Scientist: A loop phenylalanine lies amid the site on our target, a LysR substrate-binding domain-containing protein from Pseudomonadota.

The target sequence is: MSRGPSASLSRALCRAAEGAGTQVEIVTADATDWTSATFVGARHHIRLIAPASVALDSWLALLPMADIVVPGHVVAEISLVRSQAASHLPVEIGLSALTLAA

Our starting 80-residue minibinder is: SPRRERERRERLKAQLRDLHWLVRRNARRSERALELAARRARELGPEFAQAAAFILKVLARPKIPEGEAELERLYERSQQ

Computed backbone of the complex, before any changes:
Amino acid sequence: MSRGPSASLSRALCRAAEGAGTQVEIVTADATDWTSATFVGARHHIRLIAPASVALDSWLALLPMADIVVPGHVVAEISLVRSQAASHLPVEIGLSALTLAA
Amino acid sequence: SPRRERERRERLKAQLRDLHWLVRRNARRSERALELAARRARELGPEFAQAAAFILKVLARPKIPEGEAELERLYERSQQ
């Protein structure tokens, strides 16, 4: 059973993918505490997989600039790396994000 | 003491860098990020009211879609 911003972020990513016409599976989701002079938050590293599709590629292209809503937090940064071993295999996505407690 | 004042000044600079960073990354992406920045600016103290007001002004700025921006440019040319 997941708690805190990591589980909420994973759910938000899955909902955003569905809204874009694709479906992703969360393979791993890790978070570490992060602080700065002004903010408290977490850095996230999430591995996802999905079937290759135009919808997936369109969504991934827009995702770093998307306003992903996680209640009680701000998603301040999203970056990702897309890889695929062969065209018939699932796409693997390594996603990094920074969330700030609001 | 001079050491305490220097440390306070350096902490403030770091806090202001954080606020600037969040605003720059999110001005067009997330209103919630800008609201957080404004709240944190006000929490730094009343002398940062201008910074908080500036952040809120960015939030209130109307967004003009690319097509509407082009129409505005054409309209302005027609008035010359």

Colleague: That is the target's Phe39, which faces the binder's first two helices. All structures and outcomes here are computed, so experiments might show something different. Each candidate is made from the best design so far, the template, and compared with it.

Scientist: Does binding survive W21F intact?

Colleague: No, it is predicted to weaken sharply. Trp21, in the binder's first helix, rests against the target's Phe39, Glu77 and Leu98 and hydrogen-bonds to Glu77. Phenylalanine keeps only the Leu98 contact, probably because its ring is smaller and has no hydrogen-bond donor.

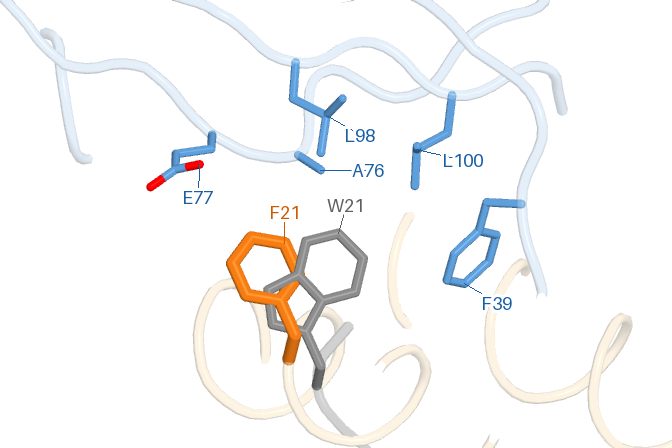
W21F near target Phe39, Glu77 and Leu98, with the old side chain gray, the new one orange and target residues blue. Only one of the repeated predictions is pictured each time, with dashes for its possible hydrogen bonds; a bond that most other predictions lack is treated as absent in the text.

Scientist: Can I order R29W without worrying about losing binding?

Colleague: No, expect a large drop. From a binder loop, Arg29 touches the target's Met65 and hydrogen-bonds to the backbone of Ala66, Val75 and Ala76. Tryptophan lies instead against Phe39, Ala76, Leu98 and Leu100. The binder shifts, and its Trp21 stops packing against Phe39 and Glu77. The new hydrophobic contacts apparently cannot repay those losses.

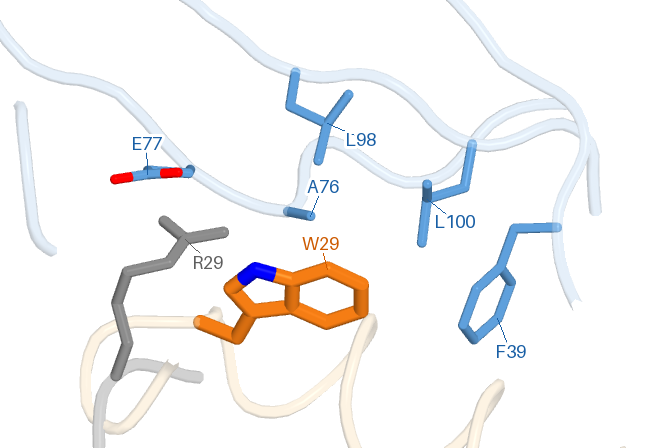
R29W near target Phe39, Ala76, Leu98 and Leu100, with the old binder laid onto the new pose.

Scientist: Summarise what A14E+R32V+L36H means for binding.

Colleague: Greatly reduced binding is predicted, and the binder cannot be placed reliably. In the template, Ala14 in the first helix grazes the target. In the second, Arg32 bonds to the backbone of target His73, and Leu36 nestles among target Phe39, Val74, Leu100 and Ala102. Polar histidine may suit that patch poorly, but the replacements' effects cannot be separated here.

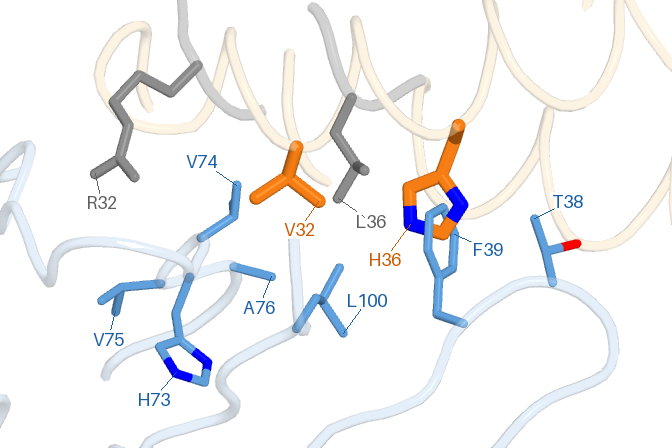
L36H and R32V near target Phe39, His73, Val74 and Leu100, with the variant laid onto the template's pose.

Scientist: Does binding hold up with R25N+R32M+L36Q?

Colleague: No, modelled binding falls steeply, again with no dependable placement. These replacements alter the first-helix Arg25, which forms a salt bridge with target Glu77, as well as the binder's Arg32 and Leu36. Making position 36 polar is again a possible cause, though not an isolated one.

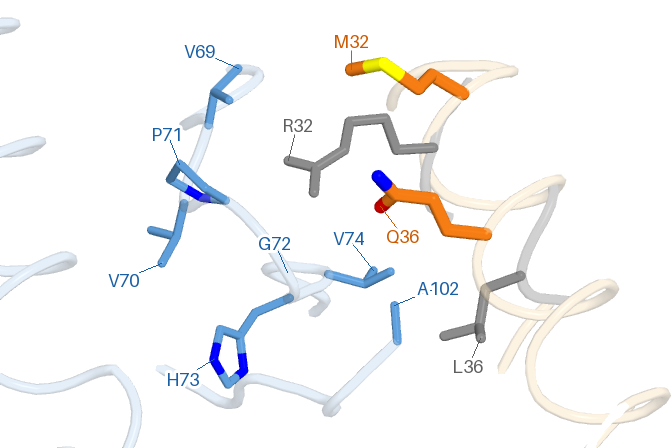
L36Q and R32M near target Val69, His73, Val74 and Ala102.

Scientist: Could I order A33G and expect to keep binding?

Colleague: No, predicted binding drops. Ala33, in the binder's second helix, only brushes target Val74, as does glycine. Elsewhere, binder Arg29 gains contact with Ala66, while binder Arg25 loses its salt bridge to Glu77. Glycine's flexibility may unsettle the helix.

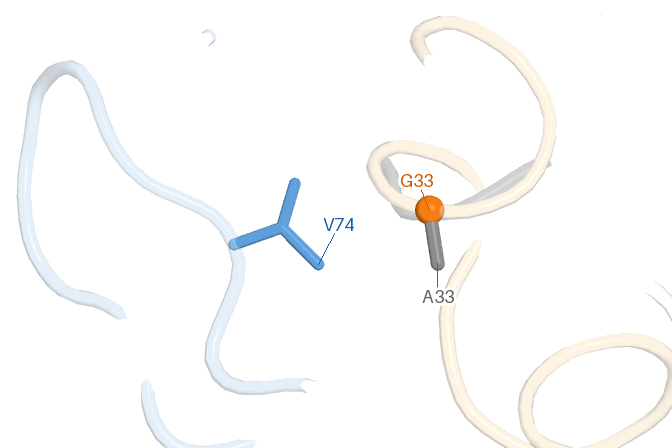
A33G beside target Val74.

Scientist: What is the binding consequence of R40M?

Colleague: Much weaker predicted binding. Arg40, in the binder's second helix, lies against target Thr38 and Phe39 and hydrogen-bonds to the backbone of Ala101. Methionine keeps the packing but cannot donate that bond. Despite some new packing elsewhere, binder Gln15 also loses Ala37 and Thr38, and binder Leu22 loses Leu100. Arginine's polar tip seems to help seat the binder.

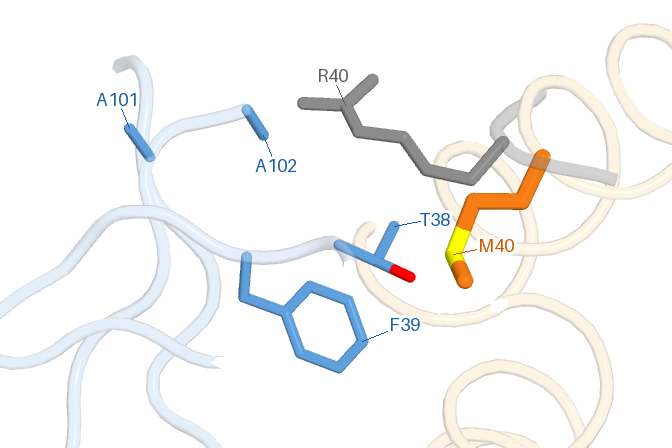
R40M near target Thr38, Phe39 and Ala101.

Scientist: Does binding survive R28Y+R61G+E72D?

Colleague: Yes, and it is predicted to improve, so this candidate becomes the template. Binder positions 28 and 61 are in loops and 72 is in the fourth helix; none touches the target consistently, before or after. The binder's Gln15 gains a hydrogen bond to the Ala37 backbone, and its Arg40 switches backbone partners from Ala101 to Thr38. The benefit may be indirect, and no single replacement can claim it.

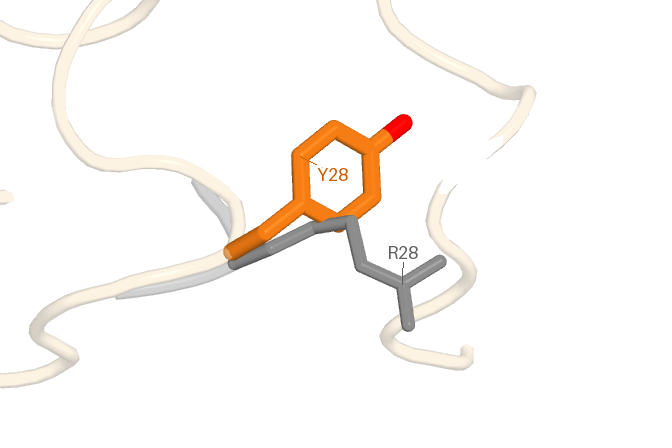
R28Y, with no target residue close enough to draw.

Scientist: Can I order E68L without risking binding?

Colleague: Yes, binding is expected to improve, and E68L joins the template. Neither glutamate nor leucine at this spot in the binder's fourth helix makes lasting contact with the target, so the contacts do not explain the gain.

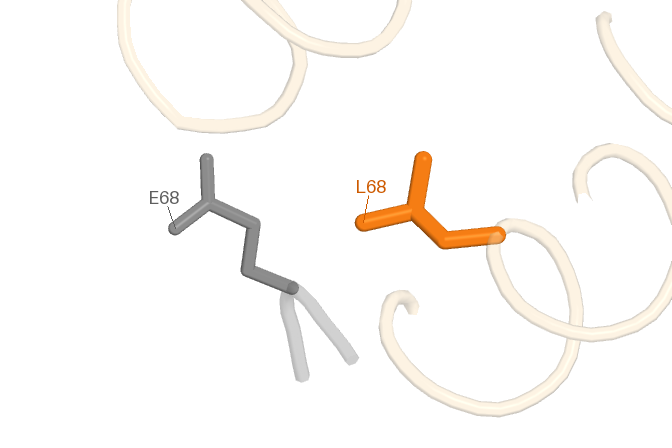
E68L, with the old binder laid onto the new pose and no target residue near enough to draw.

Scientist: Sum up the effect of Q15L+N26V+R32K.

Colleague: Greatly reduced binding, by prediction. In this template's first helix, Gln15 touches target Ala37 and makes a backbone hydrogen bond to Thr38, while Asn26 bonds to the backbone of target Ala76. Leucine merely grazes Thr38, and valine offers Ala76 only packing. Binder position 32 trades Asp67 and Val69 for Val70, His73 and Val74. Binder Trp21 and Arg29 also lose their bonds to Glu77 and Ala66, so the damage may be shared.

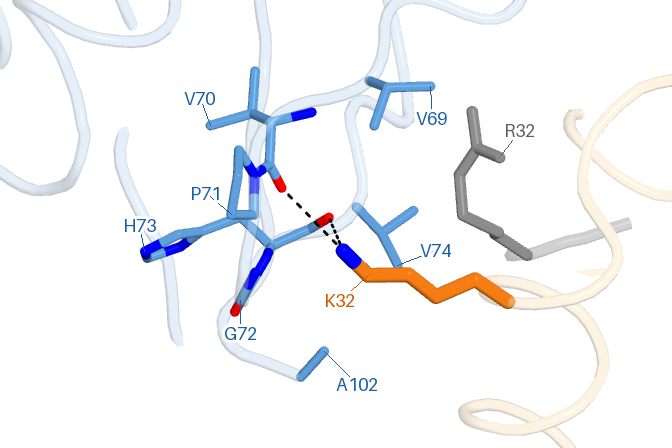
R32K near target Val69, Val70, His73 and Val74.

Scientist: Does binding come through R40E intact?

Colleague: No, it weakens in the model. The template's Arg40 bonds to the backbone of target Thr38 and leans on Phe39. Glutamate only rests against Thr38, and binder Leu19 loses its own Thr38 contact. Like methionine, glutamate has no side-chain donor, which may explain why both fall short.

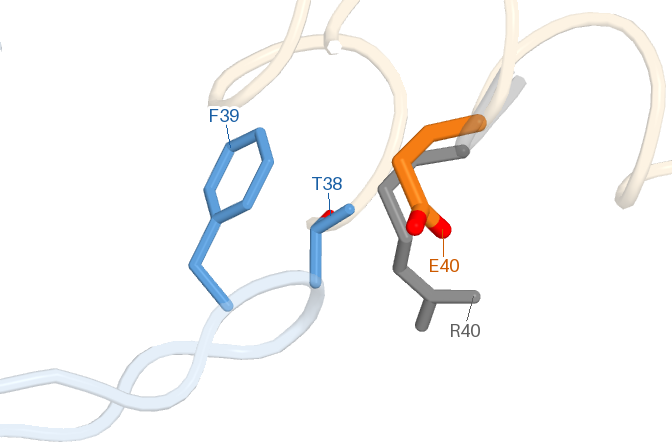
R40E beside target Thr38 and Phe39.

Scientist: Can I order N26M without fear of losing binding?

Colleague: Yes, predicted binding holds steady, though the template keeps Asn26. Methionine gives up the bond to target Ala76 and skims that strand. The binder's Trp21, Arg25 and Arg29 lose polar contacts, but its Arg25, Arg29 and Arg32 find new ones on the target backbone, perhaps compensating.

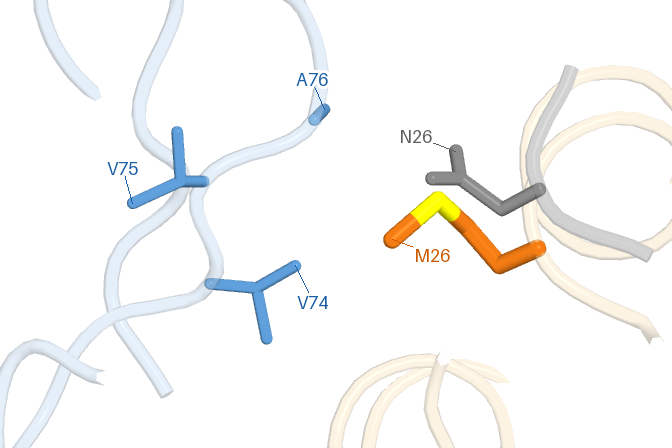
N26M near target Val74, Val75 and Ala76.

Scientist: How would you summarise L22W?

Colleague: A large predicted loss of binding. Leu22, in the binder's first helix, fits against target Phe39 and Leu100. Tryptophan keeps both and reaches Val74 and Ala76, but its neighbour Trp21 loses its packing and hydrogen bond with target Glu77. The added bulk seems to disturb an existing fit.

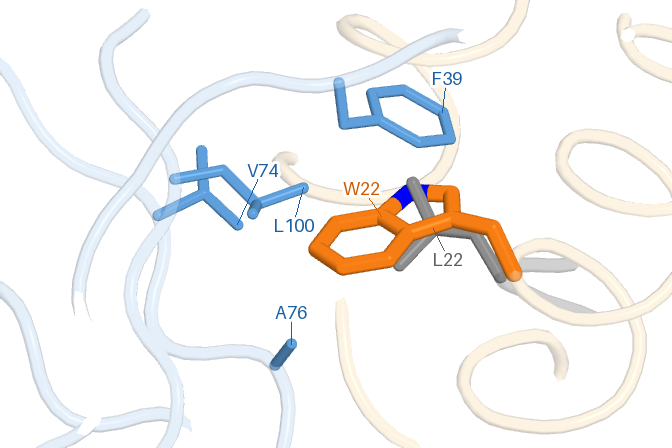
L22W among target Phe39, Val74, Ala76 and Leu100.

Scientist: Does binding withstand R29E?

Colleague: No, computed binding is far weaker. The template's Arg29 lies against target Met65 and bonds to the backbone of Ala66 and Val75, whereas glutamate hardly reaches Met65 and Asp67. It cannot donate to backbone carbonyls, and Asp67 may repel it. Together with R29W, this suggests a need for arginine's long reach and donor-rich tip.

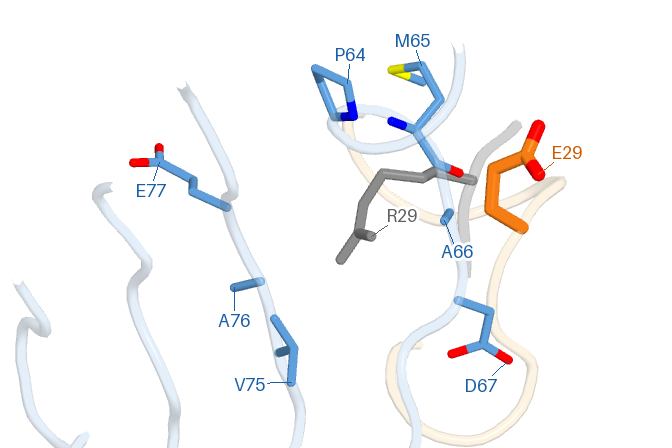
R29E near target Met65, Ala66, Asp67 and Val75.

Scientist: Could I order R32A without sacrificing binding?

Colleague: Yes, binding is expected to stay about level, and the template is unchanged. Binder Arg32 forms a salt bridge and a backbone hydrogen bond with target Asp67 and touches Val69. Alanine just brushes Val74, and binder Ser30 also loses its bond to Asp67. These contacts look dispensable, perhaps because water satisfies the same groups nearly as well.

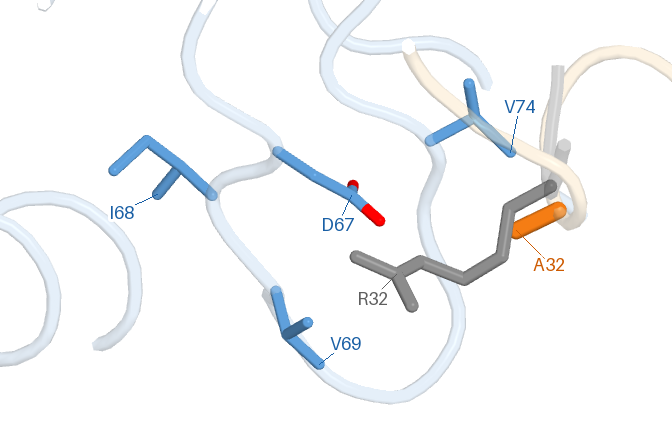
R32A near target Asp67, Val69 and Val74.

Scientist: Give me the binding consequence of R25N+N26A+R40Y.

Colleague: Sharply reduced binding in the model. Binder position 25 loses its salt bridge to target Glu77, while positions 26 and 40 pack against the target without their bonds to the Ala76 and Thr38 backbone. Binder Gln15 loses its bond to Thr38 too. The other Arg40 replacements make R40Y a suspect, but this candidate does not isolate it.

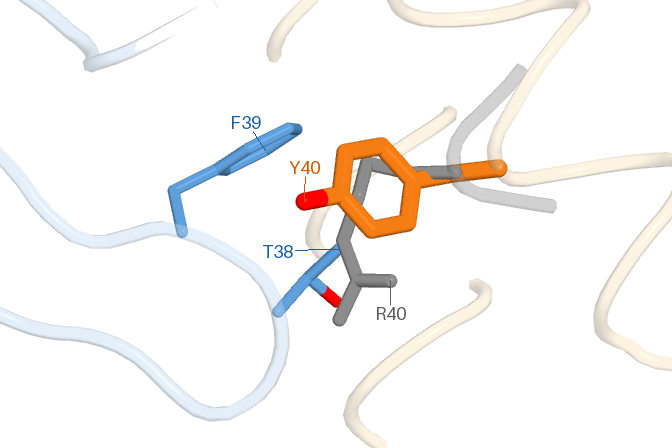
R40Y beside target Thr38 and Phe39.

Scientist: Does binding survive L19F intact?

Colleague: Yes, it is predicted to be about the same, and the template keeps Leu19. This first-helix leucine touches target Thr38, and phenylalanine adds contact with Phe39. There seems to be room for a ring, but no clear reward.

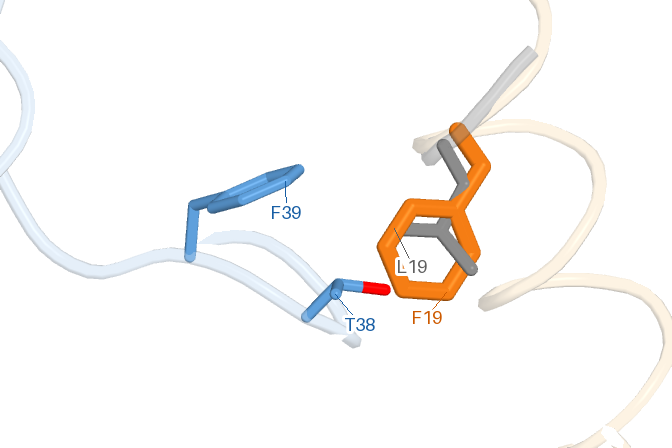
L19F beside target Thr38 and Phe39.

Scientist: Can I order R25K without worrying about binding?

Colleague: Yes, modelled binding holds steady, with Arg25 staying in the template. Lysine preserves both the packing and the salt bridge with target Glu77, so either long, positive side chain appears to serve.

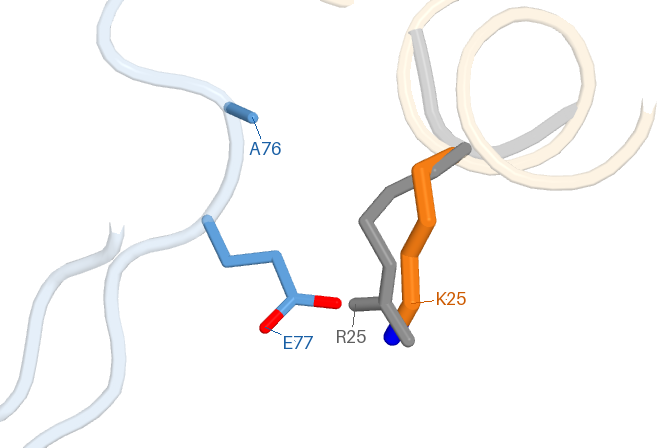
R25K near target Ala76 and Glu77.

Scientist: Summarise what A14E does to binding.

Colleague: Essentially unaltered binding is predicted, and the template stands. Both alanine and glutamate only skim target Ala37 and Thr38. Since A14E and R32A are each tolerated, suspicion in A14E+R32V+L36H falls on L36H, although that candidate has a different template and valine at 32.

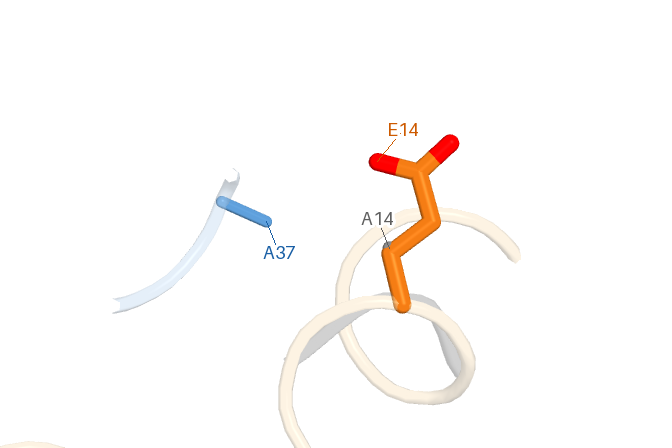
A14E beside target Ala37.

Scientist: Which design is best overall?

Colleague: The one carrying R28Y+R61G+E68L+E72D. It is predicted to bind far better than the start, with a confidently modelled interface.

Its sequence is: SPRRERERRERLKAQLRDLHWLVRRNAYRSERALELAARRARELGPEFAQAAAFILKVLAGPKIPEGLAELDRLYERSQQ

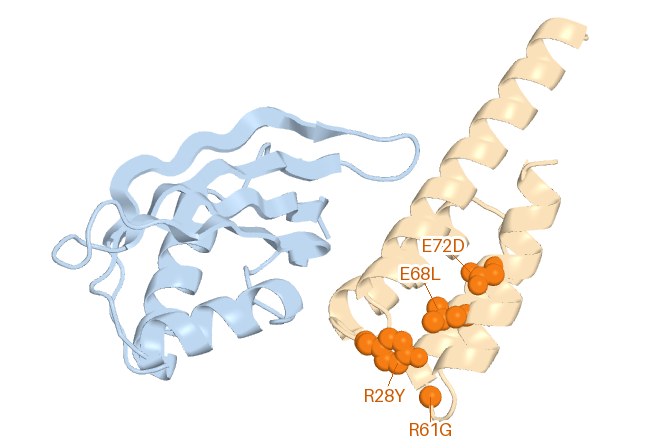
The whole final complex, with the target pale blue, the binder pale orange and side chains that differ from the start as orange spheres.

Scientist: So what does this target want from a binder?

Colleague: The predictions favor well-fitted hydrophobic side chains around target Phe39, Leu98 and Leu100. On the binder, that means tryptophan at 21, which also bonds to target Glu77, leucine at 22 and probably leucine at 36, which is never replaced alone. They also favor arginines at 29 and 40, donating hydrogen bonds to the target backbone, and accept arginine or lysine at 25. Binder Gln15 and Asp18 hold the target loop around Thr38, though their individual worth is untested.

Binder positions 14, 19, 26 and 32 tolerate the single replacements tried, and the predicted gains come from positions without steady target contact. Avoid a smaller ring at 21, a bulky one at 22, glycine at 33, losing arginine at 29 or 40, and probably polar side chains at 36.